Scientist: The target is a Rap1a immunity protein domain-containing protein from Alphaproteobacteria: MRHLLLPAAAISLFAAPVQAMPVREFIARWTAVGKLGEMARLDPELRRLVNELEAILEAWRADVDKGKATGEPIACPPPRGQAKFDSDKLMAYFKALSPAEQEVELKDGLYAYLNKTYPCPMA

The starting binder is a nanobody: EVQLVESGGGLVQPGGSLTLSCAASGSLFSKDILAWYRQAPGKKRELVAGMGYSGKTLYMDSVKGRFTISRDNAKNSVYLQMNSLRAEDTAVYYCAAVRIRHRILHDEYWGQGTLVTVSS

Computed backbone of the complex, before any changes:
């Protein structure tokens, strides 16, 4: 790890300075690594993409918890560990977005998907 | 839980051969993805050889034709046959298994490594 001496923000240094990857780019990278089939899990690219998703999922759960504390949750998922993440359904959702919608940041796209998937009951 | 232990490393002359073995303390599943990685001093760990759950294999270009990954389910073991060894093959070699749990979730199991030194 110390031997890499790559910037800690290597992804951000190779991406546009003030933005994370858009949904369109995530679709492309996910699709490309998926061409490796069963070997994809040996490729560091898959680990990088999964780490991005997991970081966003943790942020989303924190925001759900924050909203519960204020009485205005952004979503109402099942308890942790009971909601299974389905990457095939996520990719189908992303691919159905218009080209303009695919230009939003991955975080925003994933939040929209998760909030739509786990709506809170309403009157 | 699976523990992996490598053996078979050592000092060998250029052009020589070694067989690395990787014994699992638990059963290797037929769905496990198996791999050998190596790390030379001051270098990044790199994939040397992989075997998918279908039996499909992948090798880094510099070892193709010289190295062979295999598995023996009866012995609960993974092997790396290394032939025509070169000085640049000097590294610590690590056995790894990737167990798919659910879609994008998986467990990784790593050995502690075995040193291979190729020197006159």
């Amino acid at each position: 790890m110390r031997h890499l001496l790559l910037p800690a923000a290597a992804i951000s240094l190779f991406a546009a300075p003030v933005q994370a990857m858009p949904v369109r780019e995530f679709i492309a990278r996910w699709t490309a690594v998926g061409k490796l089939g069963e070997m994809a899990r040996l490729d560091p690219e898959l680990r990088r993409l999964v780490n991005e998703l997991e970081a966003i999922l943790e942020a989303w759960r924190a925001d759900v918890d924050k909203g519960k504390a204020t009485g205005e949750p952004i979503a109402c998922p099942p308890p942790r560990g009971q909601a299974k993440f389905d990457s095939d359904k996520l990719m189908a959702y992303f691919k159905a977005l218009s080209p303009a919608e695919q230009e939003v940041e991955l975080k925003d796209g994933l939040y929209a998907y998760l909030n739509k998937t786990y709506p809170c009951p309403m009157a | 839980e699976v523990q992996l232990v490598e053996s078979g490393g050592g000092l060998v002359q250029p052009g020589g051969s070694l067989t690395l073995s990787c014994a699992a303390s638990g059963s290797l599943f037929s769905k496990d993805i198996l791999a050998w990685y190596r790390q030379a001093p001051g270098k990044k760990r790199e994939l040397v050889a992989g075997m998918g759950y279908s039996g499909k294999t992948l090798y880094m270009d510099s070892v193709k034709g010289r190295f062979t990954i295999s598995r023996d389910n009866a012995k609960n073991s993974v092997y790396l046959q290394m032939n025509s060894l070169r000085a640049e093959d000097t590294a610590v070699y690590y056995c790894a298994a990737v167990r798919i749990r659910h879609r994008i979730l998986h467990d990784e199991y790593w050995g502690q490594g075995t040193l291979v030194t190729v020197s006159s």

Numbering each chain sequentially, without an antibody scheme, what does the site look like?

Colleague: The target's helices supply Trp30, Leu36, Arg41, Leu42, Leu46, Arg47, Val50, Glu54, Leu57 and Ser87, and its loops add Glu38, Met39, Lys84, Phe85 and Asp86. The starting nanobody has no reliable placement on the target. All structures and binding effects here are computed by a model, with nothing measured in the lab.

Scientist: What happens in the first round, with isoleucine 100 to serine in the binder's CDR3 loop?

Colleague: Predicted binding is about the same, so the start remains the working design. A hydrophobic side chain becomes small and polar, but neither version docks convincingly enough to compare contacts.

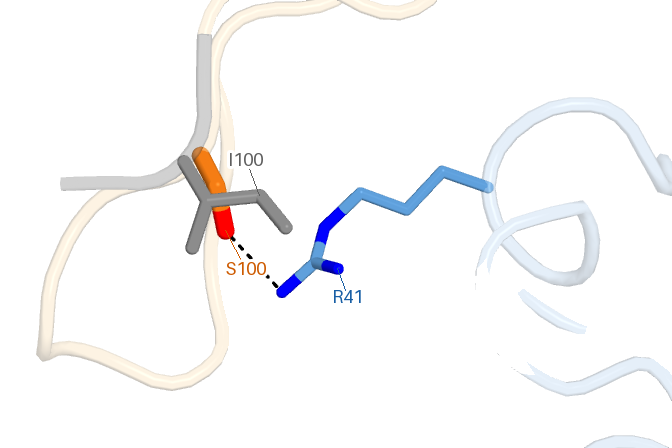
Isoleucine 100 to serine near target Arg41, with the old side chain gray, the new one orange and the target blue. Throughout, dashed lines are the polar contacts of just the one model drawn; only those that persist from model to model count as bonds in the text.

Scientist: And histidine 106 to tryptophan, also in CDR3?

Colleague: That swap is predicted to improve binding greatly and enters the working design. The nanobody now has a defined pose, with Trp106 against target Arg41, Leu46, Arg47 and Val50. Its broad ring probably suits a surface made of two hydrophobic residues and the arginines' long stems.

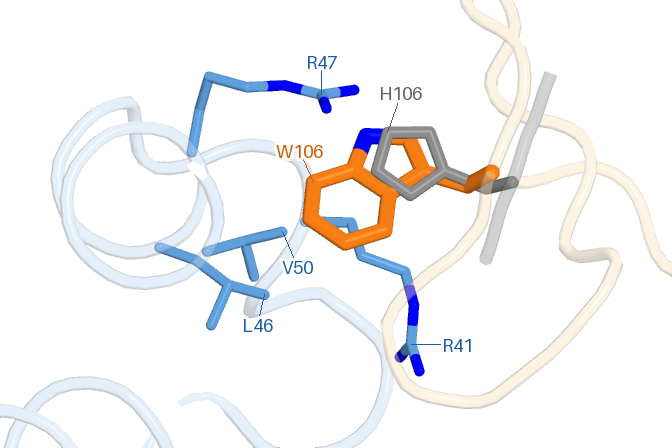
Histidine 106 to tryptophan, with target Arg41, Leu46, Arg47 and Val50.

Scientist: What about tryptophan 106 to methionine?

Colleague: This variant is predicted to bind far more weakly. Methionine reaches target Arg41 and Leu46 but misses Arg47 and Val50. New contacts, binder Ile33 with target Arg41 and binder Arg103 with target Asp86, do not compensate. Being hydrophobic seems insufficient without the ring's breadth.

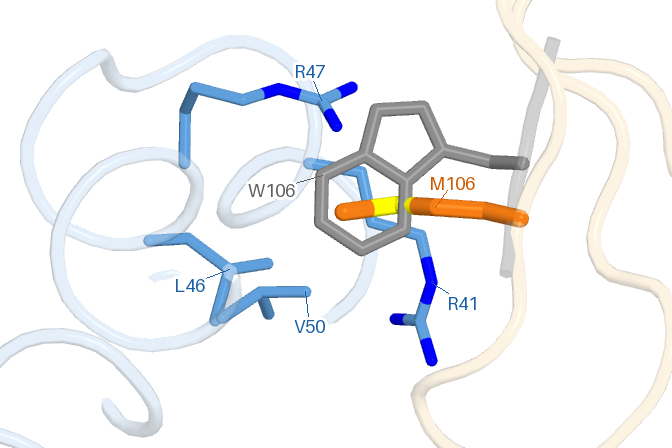
Tryptophan 106 to methionine, with target Arg41, Leu46, Arg47 and Val50.

Scientist: And tryptophan 106 to arginine?

Colleague: It is predicted to impair binding severely, so tryptophan stays. The ring's packing gives way to an uncertain pose. A positive charge plausibly sits badly beside target Arg41 and Arg47.

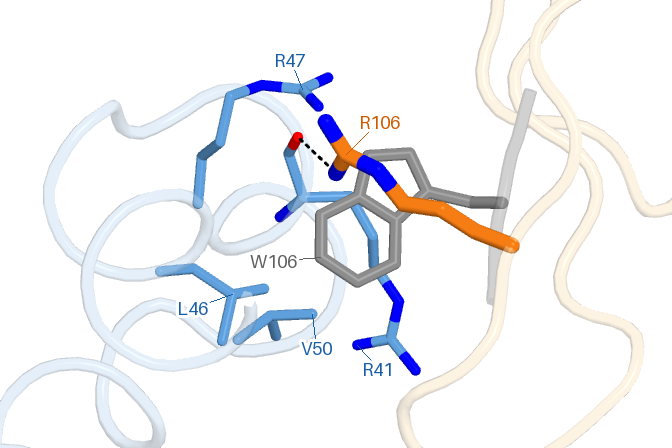
Tryptophan 106 to arginine, with target Arg41, Leu46, Arg47 and Val50.

Scientist: In CDR2, how does glycine 50 to isoleucine fare?

Colleague: Much weaker binding is predicted, and the swap is dropped. Gly50 only grazes target Met39 and Leu42, yet with isoleucine the nanobody cannot be placed reliably. There may be no room for a branched side chain.

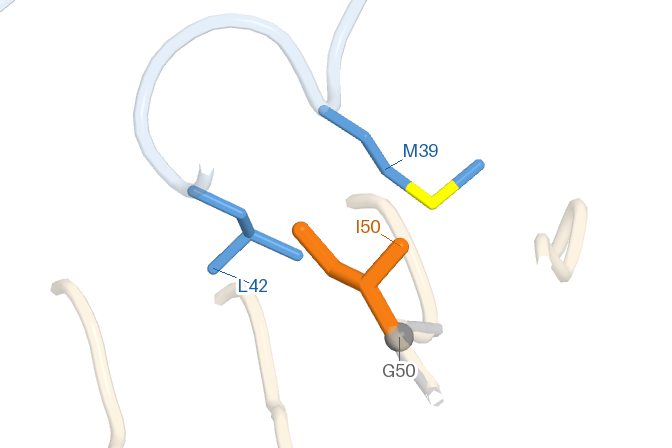
Glycine 50 to isoleucine, laid onto the earlier design's pose, with target Met39 and Leu42.

Scientist: What does lysine 56 to serine do in that loop?

Colleague: It leaves predicted binding essentially unchanged, so lysine stays. Lys56 brushes target Glu38 and Met39, while serine hydrogen bonds to Glu38. That bond may do little more than replace one with water.

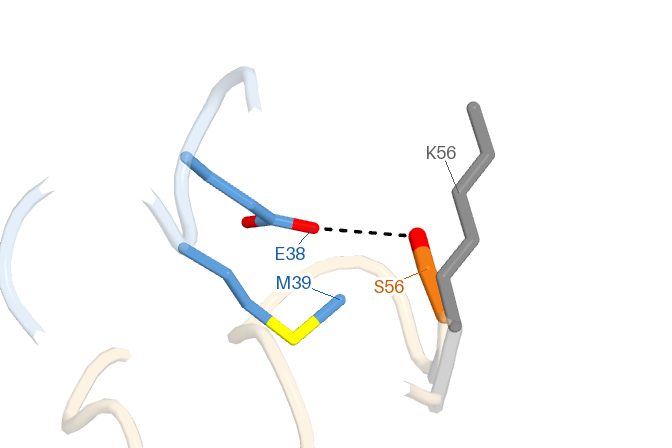
Lysine 56 to serine, with target Glu38 and Met39.

Scientist: And lysine 56 to leucine?

Colleague: Leucine is predicted to impair binding and is not kept. It skims the same two target residues as lysine, so the contacts don't explain the loss. Perhaps a polar side chain, whether lysine or serine, better suits the neighborhood of Glu38.

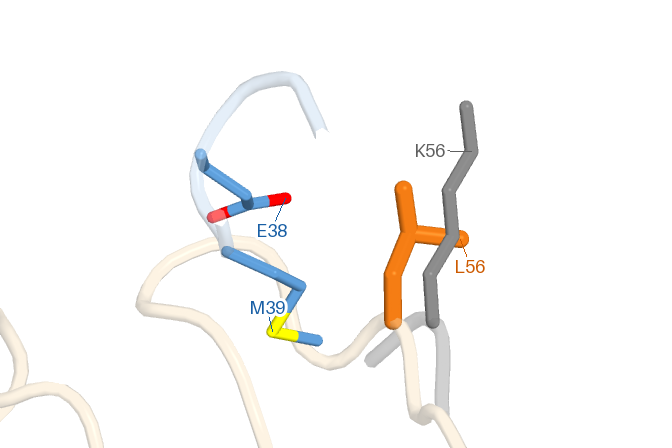
Lysine 56 to leucine, with target Glu38 and Met39.

Scientist: Back in CDR3, what about tryptophan 106 to aspartate?

Colleague: The nanobody is predicted to bind far more weakly, leaving the working design as it is. No dependable pose remains. Although its charge complements the target's arginines, aspartate is probably too short and polar to cover Leu46 and Val50 as tryptophan does.

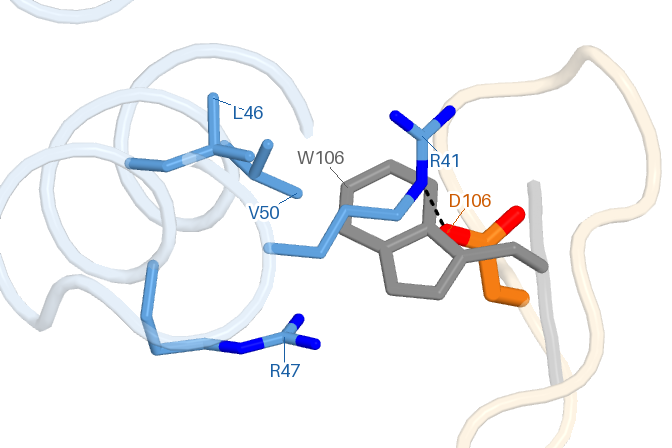
Tryptophan 106 to aspartate, with target Arg41, Leu46, Arg47 and Val50.

Scientist: How does the round with tyrosine 53 to asparagine, in CDR2, go?

Colleague: Predicted binding holds about level, and tyrosine is retained. Both residues rest against target Glu38 and hydrogen bond to it through their backbone. Asparagine adds a side-chain bond to it, but binder Ser54 loses one. Binder Ile33 and Lys56 also gain packing against target Glu38 and Met39, respectively. The rearrangements appear to cancel out.

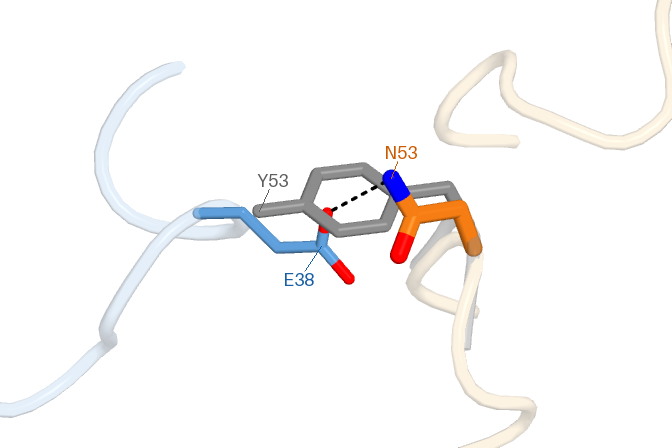
Tyrosine 53 to asparagine, with target Glu38.

Scientist: And isoleucine 33 to aspartate, in CDR1?

Colleague: This is predicted to impair binding greatly, so isoleucine stays. Either residue meets target Leu42, but with aspartate, binder Tyr53 loses its packing and backbone hydrogen bond to target Glu38. A charge against leucine is likely costly and may unsettle the neighboring loop.

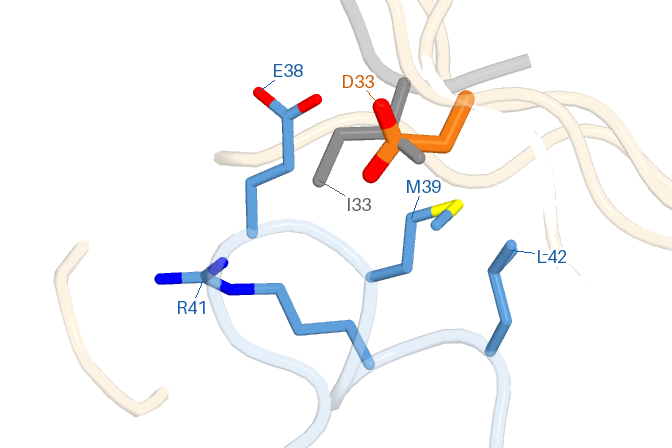
Isoleucine 33 to aspartate, with target Glu38, Met39, Arg41 and Leu42.

Scientist: What comes of histidine 102 to phenylalanine, in CDR3?

Colleague: The variant is predicted to bind more tightly and becomes the working design. Histidine makes only glancing contact with target Arg41, Lys84 and Phe85, whereas phenylalanine settles against Lys84 and Asp86. The larger, nonpolar ring may lie better along the carbon portions of those residues.

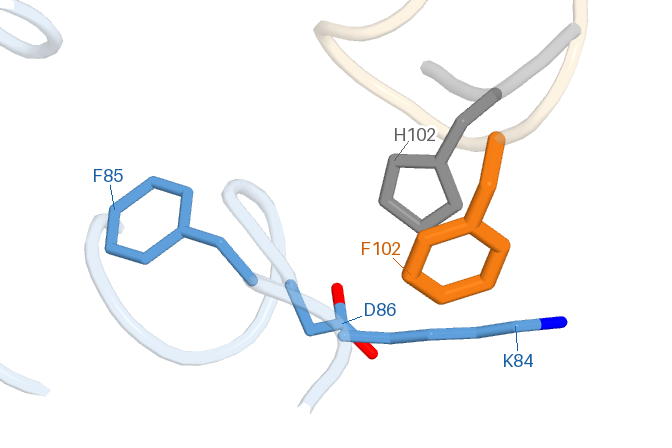
Histidine 102 to phenylalanine, with target Lys84, Phe85 and Asp86.

Scientist: And glycine 52 to tyrosine, in CDR2?

Colleague: Predicted binding weakens sharply, and glycine remains. Gly52 lies just within reach of target Glu38 and Met39, and tyrosine leaves the pose unresolved. The ring may crowd the interface, or the loop may need glycine's flexibility.

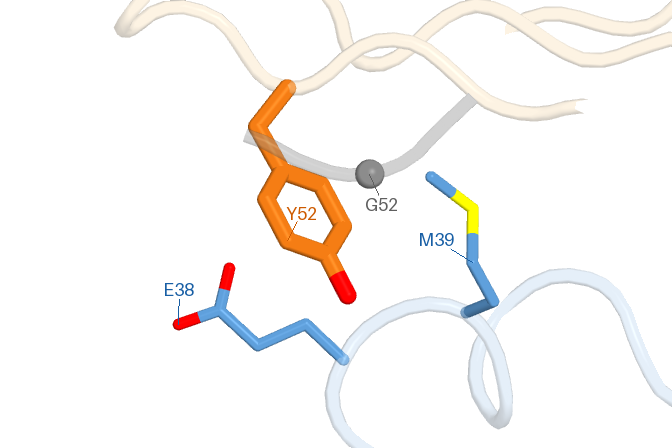
Glycine 52 to tyrosine, with target Glu38 and Met39.

Scientist: What about isoleucine 104 to leucine, in CDR3?

Colleague: There is little difference in predicted binding, so isoleucine stays. Leucine keeps the contacts with target Trp30 and Phe85 but loses Val50, and binder Arg103 loses its salt bridge to target Asp86. Either hydrophobic shape seems adequate.

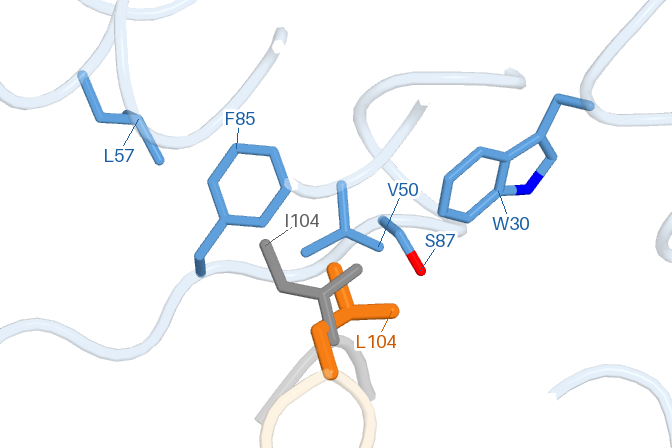
Isoleucine 104 to leucine, with target Trp30, Val50, Leu57, Phe85 and Ser87.

Scientist: With Phe102 now in the binder, what does tryptophan 106 to aspartate do?

Colleague: Again it is predicted to impair binding severely and is discarded. The packing against target Arg41, Leu46, Arg47 and Val50 is replaced by no trustworthy pose, suggesting that Phe102 cannot make up for the missing tryptophan.

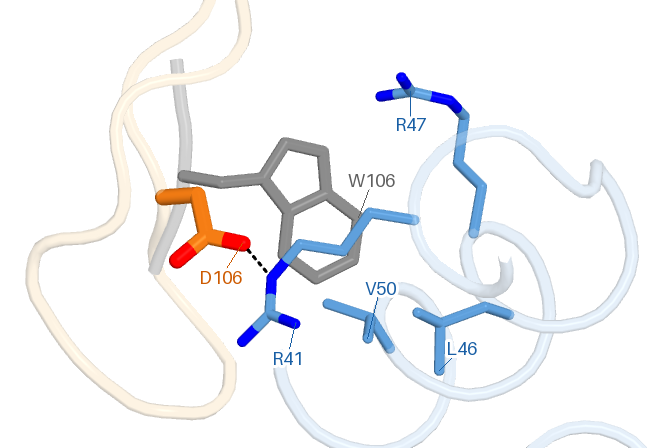
Tryptophan 106 to aspartate, beside target Arg41, Leu46, Arg47 and Val50.

Scientist: And alanine 35 to glutamine, in CDR1?

Colleague: That variant is predicted to bind much more weakly, so alanine stays. Both residues touch target Leu42, but with glutamine, binder Tyr37 loses its hydrogen bond to the Leu42 backbone, while binder Ile33 gains contact with target Arg41. The longer side chain probably shifts a close fit.

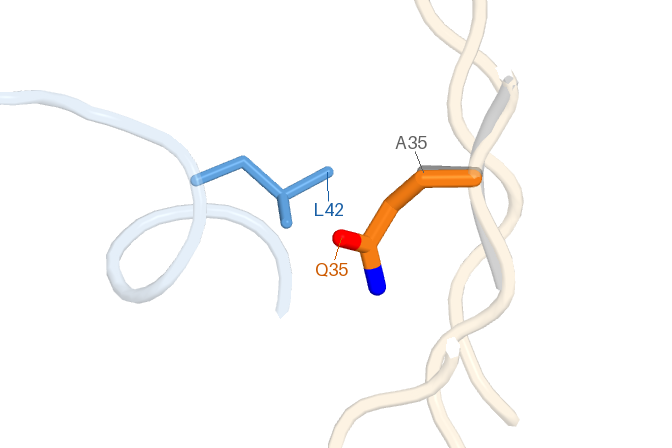
Alanine 35 to glutamine, with the old binder laid onto the new pose, beside target Leu42.

Scientist: How about arginine 103 to aspartate, in CDR3?

Colleague: The swap is predicted to improve binding and joins the working design. Arginine lies against target Asp86 and Asp88, forming salt bridges with both. Aspartate gives those bridges up and brings a like charge near Asp86, while binder Ile104 loses contact with target Trp30. However, Asp103 keeps the backbone hydrogen bond to target Arg41 and tucks against Ser87, hydrogen bonding to its side chain and backbone. Those bonds from a short side chain may outweigh salt bridges from a long, flexible one.

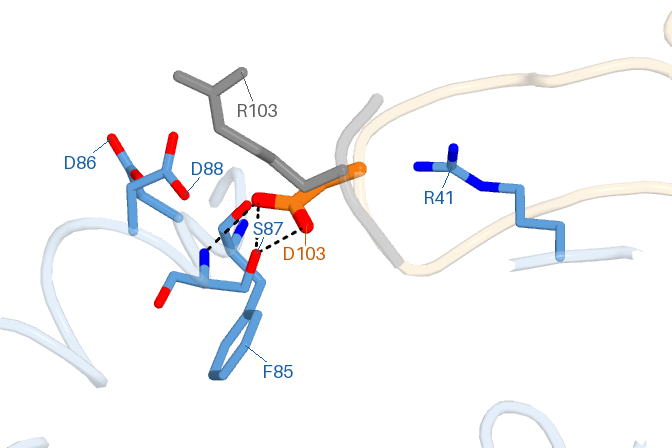
Arginine 103 to aspartate, with target Arg41, Phe85, Asp86, Ser87 and Asp88.

Scientist: Which design comes out best overall?

Colleague: The one combining histidine 106 to tryptophan, histidine 102 to phenylalanine and arginine 103 to aspartate: EVQLVESGGGLVQPGGSLTLSCAASGSLFSKDILAWYRQAPGKKRELVAGMGYSGKTLYMDSVKGRFTISRDNAKNSVYLQMNSLRAEDTAVYYCAAVRIRFDILWDEYWGQGTLVTVSS

It is predicted to bind far more tightly than the start, and its interface is modelled with confidence.

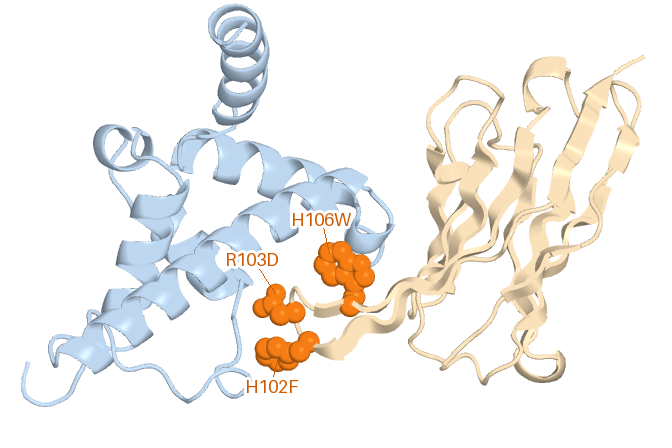
The whole final complex, with the target pale blue, the binder pale orange and side chains that differ from the start as orange spheres.

Scientist: So what does this target want from a binder?

Colleague: Above all, the predictions favor a broad aromatic side chain at binder position 106, covering target Arg41, Leu46, Arg47 and Val50. Tryptophan far outperforms histidine, methionine, arginine and aspartate there. They also favor phenylalanine at 102 against target Lys84, aspartate at 103 bonding to target Ser87, and isoleucine or leucine at 104 against target Phe85. In the same loop, Val98 and Ile100 lean on target Arg41, and Glu108 forms a salt bridge with target Arg47.

A second patch centers on target Leu42, which meets binder Ile33 and Ala35 along with framework Tyr37 and Leu47. The predictions favor keeping 33 hydrophobic and 35 small. Near target Glu38 and Met39 there is more freedom, with tyrosine or asparagine tolerated at binder position 53, and lysine or serine at 56.

They argue against bulk at binder glycines 50 and 52, a negative charge at 33, glutamine at 35 and leucine at 56. They also caution against choosing by charge alone, since aspartate fares poorly at 106 beside the target's arginines, yet well at 103 beside one of its aspartates.